Student: The target is a glycoside hydrolase from Streptomycetaceae: MPVRITRALSALTLAAVGGTMLAPGAVPDAHAAPAAAGKALNVAASKRGAPYQWGAIGPHRFDCSGLTLYSYKRAGKKLPRTAQAQYNKTRRVGRSERRKGDLVFFHGRGGVYHVGIYAGKNKIWHSPKSGSWVKLDRIWTGSVSYGRVR

The starting design is a 92-residue minibinder: SKAEEKFKKDLLKILNSEEFKEAKKEVKLWKILKRKFKKIMRSYLRATIGKEKEAEEFFQKIIEEEIKDDIIIHFLKQLFLQAKEEVEEEQE

Backbone model:
Amino acid sequence: MPVRITRALSALTLAAVGGTMLAPGAVPDAHAAPAAAGKALNVAASKRGAPYQWGAIGPHRFDCSGLTLYSYKRAGKKLPRTAQAQYNKTRRVGRSERRKGDLVFFHGRGGVYHVGIYAGKNKIWHSPKSGSWVKLDRIWTGSVSYGRVR
Amino acid sequence: SKAEEKFKKDLLKILNSEEFKEAKKEVKLWKILKRKFKKIMRSYLRATIGKEKEAEEFFQKIIEEEIKDDIIIHFLKQLFLQAKEEVEEEQE
Repeated sequence: MPVRITRALSALTLAAVGGTMLAPGAVPDAHAAPAAAGKALNVAASKRGAPYQWGAIGPHRFDCSGLTLYSYKRAGKKLPRTAQAQYNKTRRVGRSERRKGDLVFFHGRGGVYHVGIYAGKNKIWHSPKSGSWVKLDRIWTGSVSYGRVR
Repeated sequence: SKAEEKFKKDLLKILNSEEFKEAKKEVKLWKILKRKFKKIMRSYLRATIGKEKEAEEFFQKIIEEEIKDDIIIHFLKQLFLQAKEEVEEEQE
């Protein structure tokens, strides 16, 4: 079997065998890191109950984009400061392709005004507004889009 | 302070303008208003270097007193953070 080929001949065969492992289609998407997305989601969930504070980026208080920025930073990914900038930097994902860890952007007439992290089942972890705290909520409007970090 | 009085005056002028009242209905008016808001926000932020927390608190107080629409409040807060980043980049 492969013994003959690994040897000698043909480092070619080892390359060919490794080639199935090295096939371009097998290379992971640089923009989709499942471990980072799951880790960011877990970080956001771990901040349940942290008070909302505008301008805050953690570790104890957050605004909406501060929570997403903090969560992904702990997962090894950098996000810009504002929800609109995060929208601009992330890859668009259709509703049917959304997955846990994707960012959920809320759209108004002036642009993006809010962001959370998709937790599955049409829910997000987010820091909503003054007087509230980090919590899990159902997505409450159809005027949303989804972004994948990287 | 003098910076606070000027900023409050400028901000209220925009918030009381017919353009702001009509912006609920027209996307292109929001582009014009964004420029006006950012101009006064940057001016205020340049005048309050070293007191950014106080500046943020003052801004937040005014808009929460003057505006009842949470979406508009969140939008203006995001715009203020953007203006803050722009001013900080000028100083590196």

How does it sit on the target?

Tutor: All structures and binding outcomes here are computed, not measured. The binder's Glu56, Phe59 and Gln60 in helix 4, with Lys77, Phe80 and Leu81 in helix 5, gather around Trp54 in a target loop. Also in helix 5, Ile71 and His74 meet target Tyr113, Phe75 lies against Gly110, Asp70 forms a salt bridge with Lys129, and Gln78 hydrogen-bonds to the Ala83 backbone. Binder Glu64 bonds to target Ser130, while binder Lys24, Trp30 and Lys34 reach the target's Arg109–Gly110 loop.

Student: My colleague expects F80E to bind more poorly. Does it?

Tutor: Yes, far more poorly in the prediction. Phe80 rests against target Trp54, and with glutamate no reliable pose emerges. A charged carboxylate is probably a poor substitute for a ring beside tryptophan.

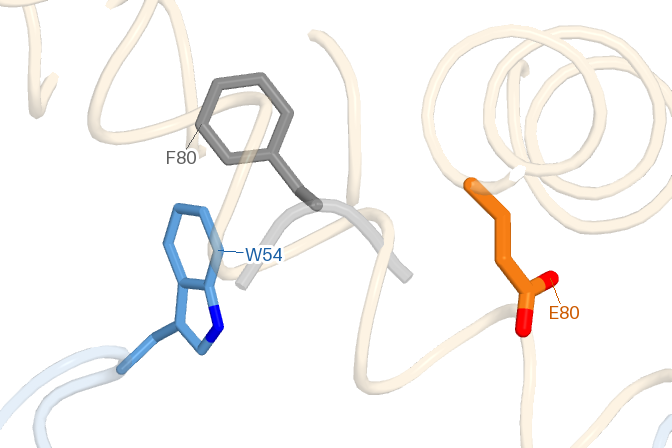
F80E laid onto the earlier pose beside target Trp54, with the old side chain gray, the new one orange and target residues blue. Throughout, dashed lines are the polar contacts of just the one model drawn; the discussion ignores those that don't recur across predictions.

Student: Would F59D hurt binding?

Tutor: Yes, it's predicted to hurt badly. Phe59 touches the same tryptophan from helix 4, and this variant cannot be placed with confidence either. Aspartate likely offers too little nonpolar surface and is costly to shield from water.

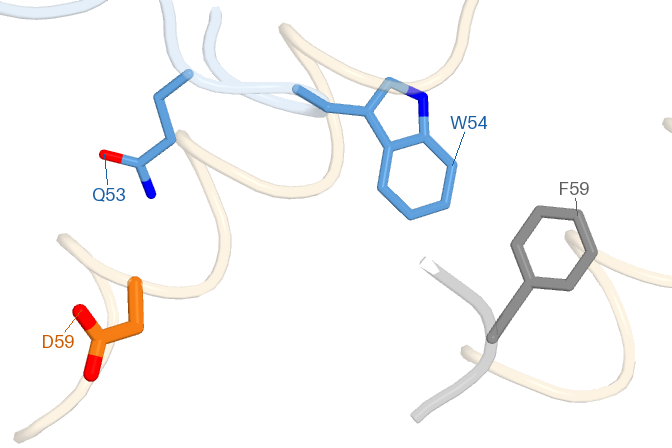
F59D laid onto the earlier pose, near target Gln53 and Trp54.

Student: Is the H74N variant a stronger binder?

Tutor: Yes, it's predicted to be much stronger, and becomes the working design. Asparagine keeps histidine's contact with target Tyr113 but gives up its hydrogen bond to the Pro128 backbone. Meanwhile, binder Gln60 gains a bond to Ser130, and binder Gln78 bonds to Ser65 and settles against Ala83. The smaller side chain may let its neighbours seat better.

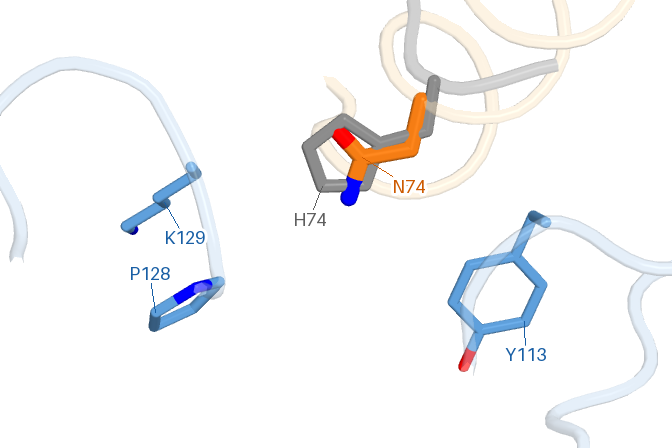
H74N with target Tyr113, Pro128 and Lys129.

Student: Weaker or stronger with K24D and E56Y?

Tutor: Stronger, as modelled, so both swaps are kept. Position 24 in helix 2 retains its backbone hydrogen bond to target Arg109. Tyr56 extends glutamate's contact with Trp54 to Gly55, though binder Gln60 loses its Ser130 bond. The broader packing may help, but this pair doesn't separate the swaps.

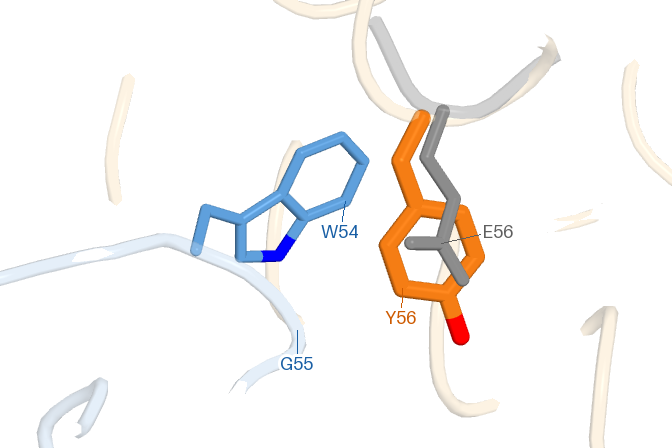
E56Y with target Trp54 and Gly55.

Student: My colleague thinks Q78F with L81D weakens binding. Do you agree?

Tutor: Yes, the predicted loss is large, and neither is kept. Gln78 bonds to target Ser65 and Ala83, and Leu81 touches Trp54; the variant has no dependable pose. Removing a hydrogen-bonding group or putting charge beside tryptophan could each be responsible.

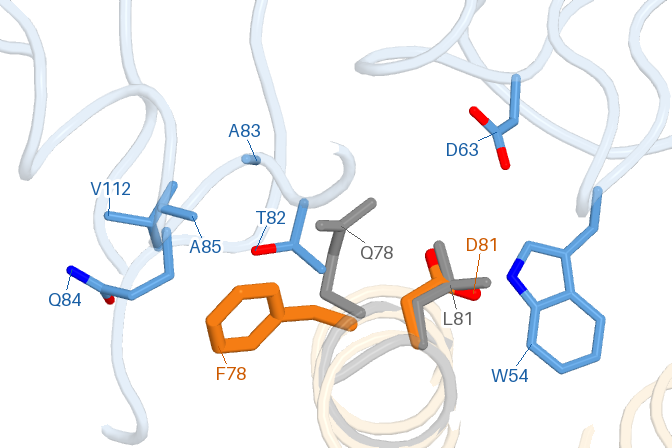
Q78F and L81D laid onto the earlier pose, near target Trp54, Thr82, Ala83 and Gln84.

Student: Would Y56M with F75L hurt?

Tutor: No real effect is predicted, and the working design stays. Met56 keeps target Trp54 but loses Gly55, while Leu75 reaches only Gly110, where phenylalanine also covers Gly111. Binder Gln60 regains its Ser130 bond as Gln78 loses its Ser65 bond, so the changes may balance.

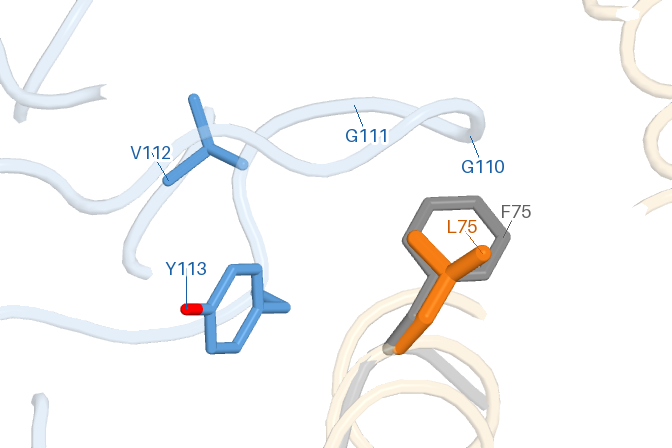
F75L with target Gly110, Gly111, Val112 and Tyr113.

Student: Does Y56M with Q78D make a stronger binder?

Tutor: Yes, by the prediction, and both enter the working design. Met56 again touches only target Trp54. Asp78 lacks glutamine's Ser65 bond, but nestles against Thr82 and Ala83 and bonds to the backbone of Ala83 and Gln84. Binder Gln82 now meets Thr82 and Gln84, and Gln60 bonds to Ser130. A short carboxylate suits backbone NH groups, making Asp78 a plausible contributor, though it isn't tested alone.

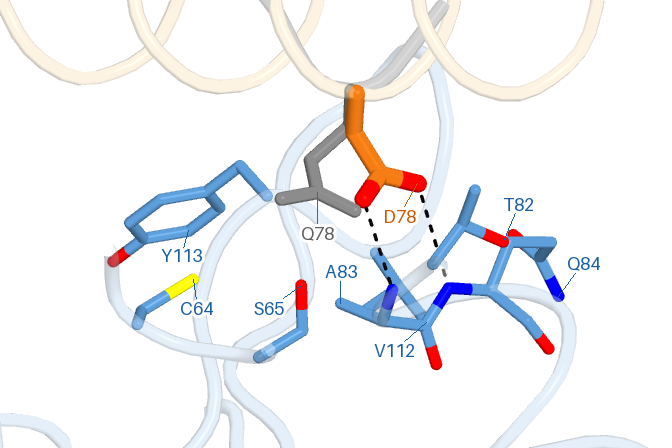
Q78D with target Ser65, Thr82, Ala83 and Gln84.

Student: Weaker or stronger with F75S and L81Y?

Tutor: Much weaker in the prediction, so both are dropped. Ser75 only grazes the target glycines that phenylalanine covers, and Tyr81 leaves Trp54 for Gly55, Arg81 and Thr82. Binder Lys34 and Lys77 also lose hydrogen bonds. Serine may be too small, and tyrosine too bulky.

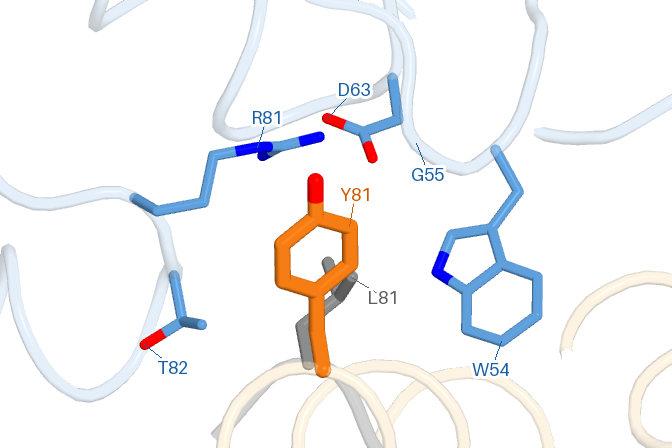
L81Y with target Trp54, Gly55, Arg81 and Thr82.

Student: My colleague suspects Q60D with E64R binds more poorly. Is that so?

Tutor: No, computed binding is comparable, and the working design stands. Asp60 still touches target Trp54 without glutamine's Ser130 bond, and binder Lys77 loses its bond there too. Arg64 bonds to Ser130 just as glutamate does, plausibly because a hydroxyl can both donate and accept.

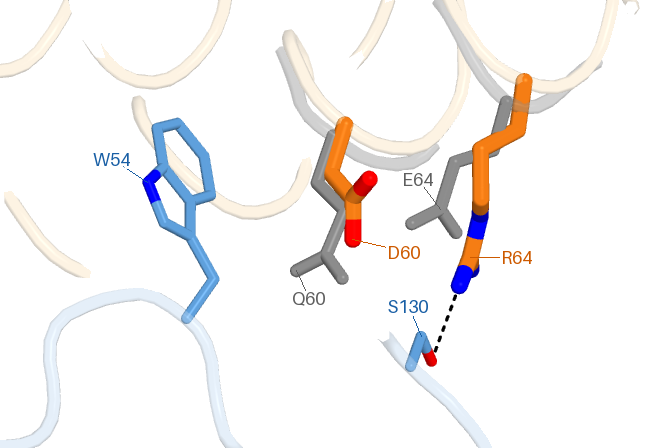
Q60D and E64R with target Trp54 and Ser130.

Student: Would F75K with L81S hurt?

Tutor: Yes, a large loss is predicted, so neither stays. Lys75 moves from target Gly110 and Gly111 to Tyr113, and Ser81 replaces leucine's packing against Trp54 with a hydrogen bond. Binder Asp78 also loses contact with Thr82, and Gln82 with Gln84. The new contacts apparently cannot repay the lost packing.

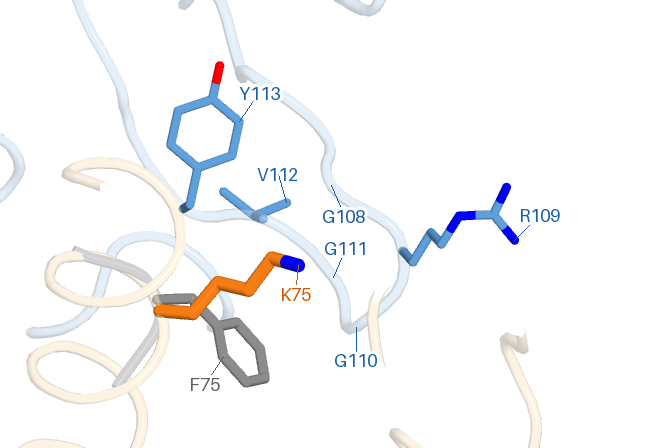
F75K beside the target stretch from Gly108 to Tyr113.

Student: Is the variant with I71L and L81F stronger?

Tutor: No, it's modelled as weaker and is set aside. Leu71 preserves the contact with target Tyr113. Phe81 keeps Trp54 and adds Gly55, but despite other new contacts, binder Phe80 comes off Trp54 and Phe75 off Gly111. The larger ring may crowd its neighbours.

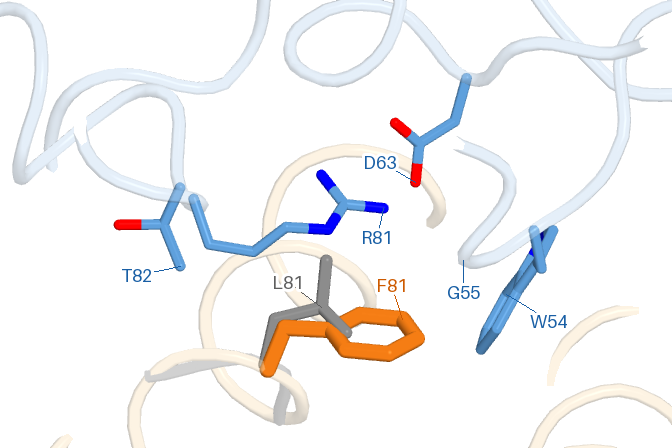
L81F with target Trp54, Gly55 and Asp63.

Student: Weaker or stronger with D24K?

Tutor: Neither, as predicted, so Asp24 stays. Both residues make the backbone hydrogen bond to target Arg109, which may be why charge matters little here. That hints that E56Y drove the earlier gain alongside K24D.

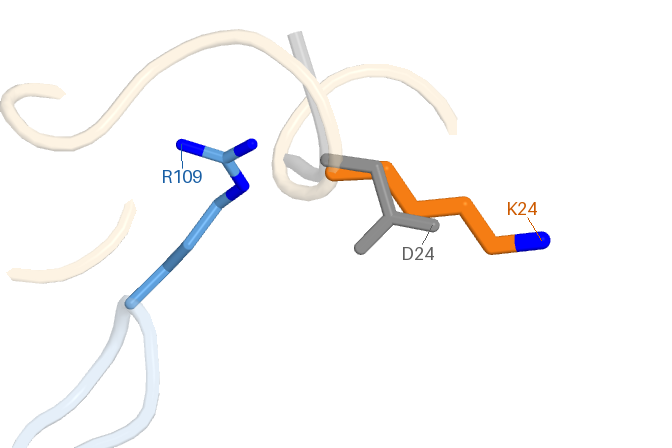
D24K with target Arg109.

Student: My colleague expects poorer binding from F75S with F80M. What is your view?

Tutor: The prediction is far poorer, and both are discarded. Ser75 keeps target Gly110 but loses Gly111, while Met80 still touches Trp54. Binder Asp24 and Asp69 gain salt bridges to Arg109, yet Gln60 and Glu64 lose their Ser130 bonds. The rings probably provide a fit that those salt bridges cannot replace.

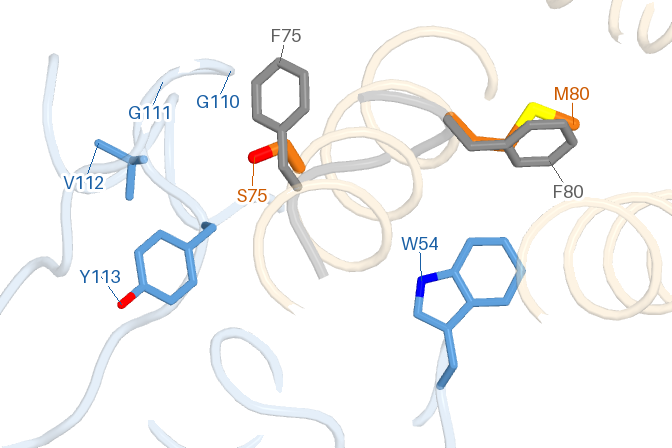
F75S and F80M with target Trp54, Gly110 and Gly111.

Student: Would K77T with D78G hurt?

Tutor: Yes, severely by the prediction, so neither is kept. Lys77 normally meets target Trp54 and Ser130, and Asp78 holds Thr82 through Gln84. The variant sits differently, with Thr77 against target Asn42 and Gly78 just brushing Asn42 and Ser46. Lost anchoring could explain that, and glycine may also loosen the helix.

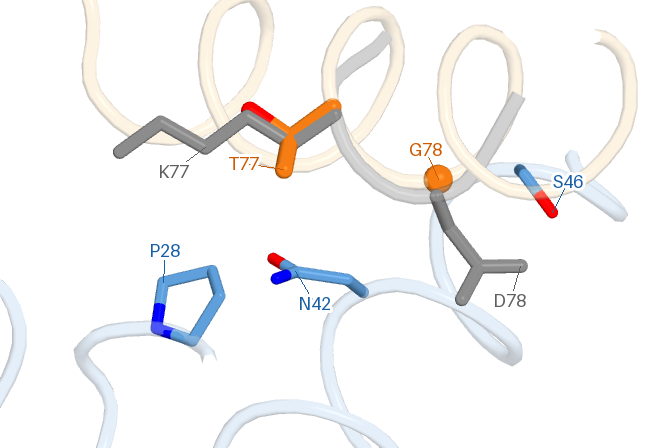
K77T and D78G, with the old binder laid onto the new pose, near target Pro28, Asn42 and Ser46.

Student: Does D70E with L81P bind more strongly?

Tutor: No, it's predicted to be far weaker, and is dropped. Asp70 pairs with target Lys129 and Leu81 touches Trp54, but the variant yields no trustworthy pose. Proline lacks the backbone NH a helix needs, making it the likelier cause, although glutamate's part is unresolved.

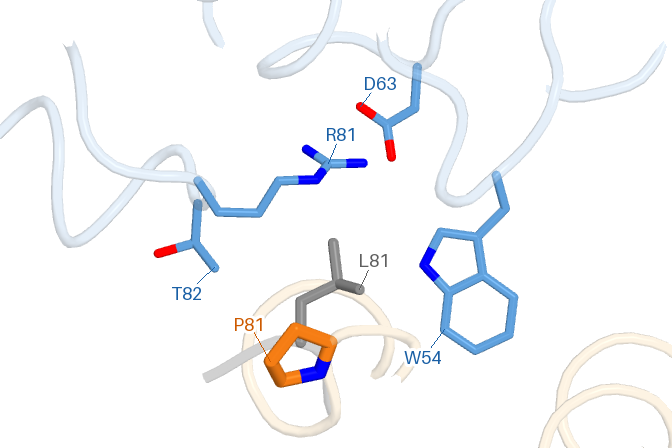
L81P with target Trp54, Asp63, Arg81 and Thr82.

Student: Weaker or stronger with M56I and E64N?

Tutor: Much weaker, as computed, so the working design holds. Ile56 touches target Trp54 as methionine does, but Asn64 loses the Ser130 bond and finds no lasting partner. Binder Gln60 and Lys77 also release Ser130, and Asp70 loses its salt bridge. Asparagine may be too short, or branched isoleucine may disturb helix 4.

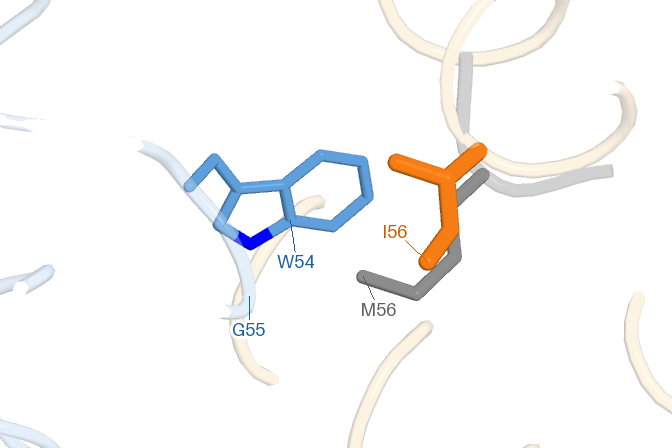
M56I with target Trp54 and Gly55.

Student: My colleague thinks M56Q with F75Y binds more poorly. Is that true?

Tutor: Yes, in the prediction, and neither is adopted. Gln56 keeps target Trp54. Tyr75 still covers Gly110 and Gly111 and gains a bond to the Gly110 backbone, while binder Lys34 loses its own. That exchange doesn't clearly explain the decline.

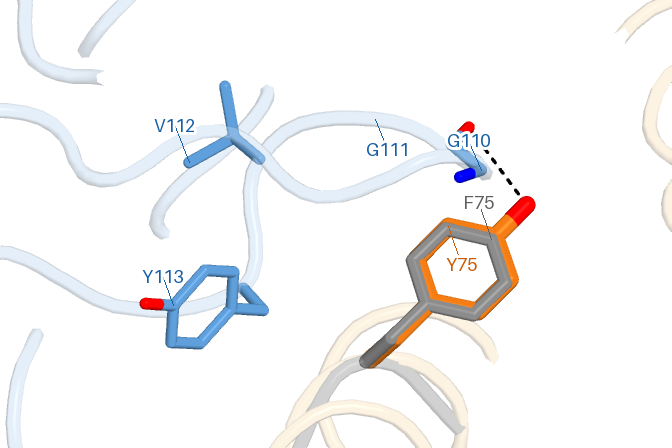
F75Y with target Gly110, Gly111, Val112 and Tyr113.

Student: Which design comes out best overall?

Tutor: The one carrying K24D, E56M, H74N and Q78D, with a confidently modelled interface and far better predicted binding than the start: SKAEEKFKKDLLKILNSEEFKEADKEVKLWKILKRKFKKIMRSYLRATIGKEKEAMEFFQKIIEEEIKDDIIINFLKDLFLQAKEEVEEEQE

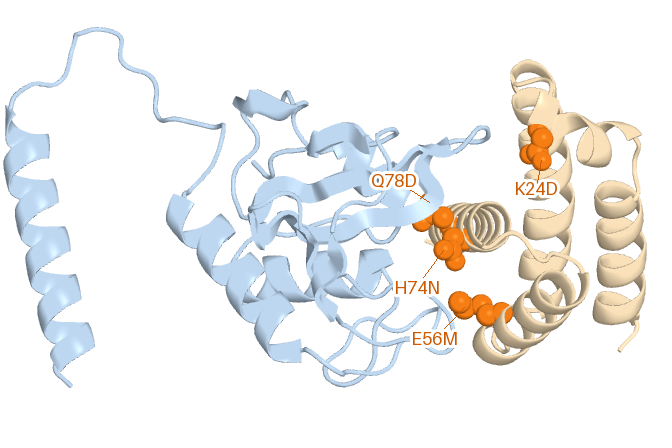
The whole final complex, with the target pale blue, the binder pale orange and side chains that differ from the start as orange spheres.

Student: What does this target want from a binder?

Tutor: The predictions favor nonpolar packing around target Trp54 from binder Phe59, Phe80 and Leu81, with methionine or tyrosine at 56. Along the target's Gly110–Tyr113 stretch, they favor asparagine over histidine at 74, the clearest gain from a single swap, and a hydrophobic residue at 75, where phenylalanine serves and leucine seems tolerated.

They also favor well-placed polar groups: binder Asp78 against the backbone of target Ala83 and Gln84, and a side chain at 64 long enough to reach Ser130. Either charge appears acceptable at 24 and, in the pairing tried, at 64.

They disfavor acidic residues at 59 and 80. Every variant that replaces Leu81, makes 75 polar, or removes Lys77 and Asp78 together also fares worse, though those warnings rest on paired swaps. An added hydrogen bond or salt bridge does not appear to make up for disturbed packing here.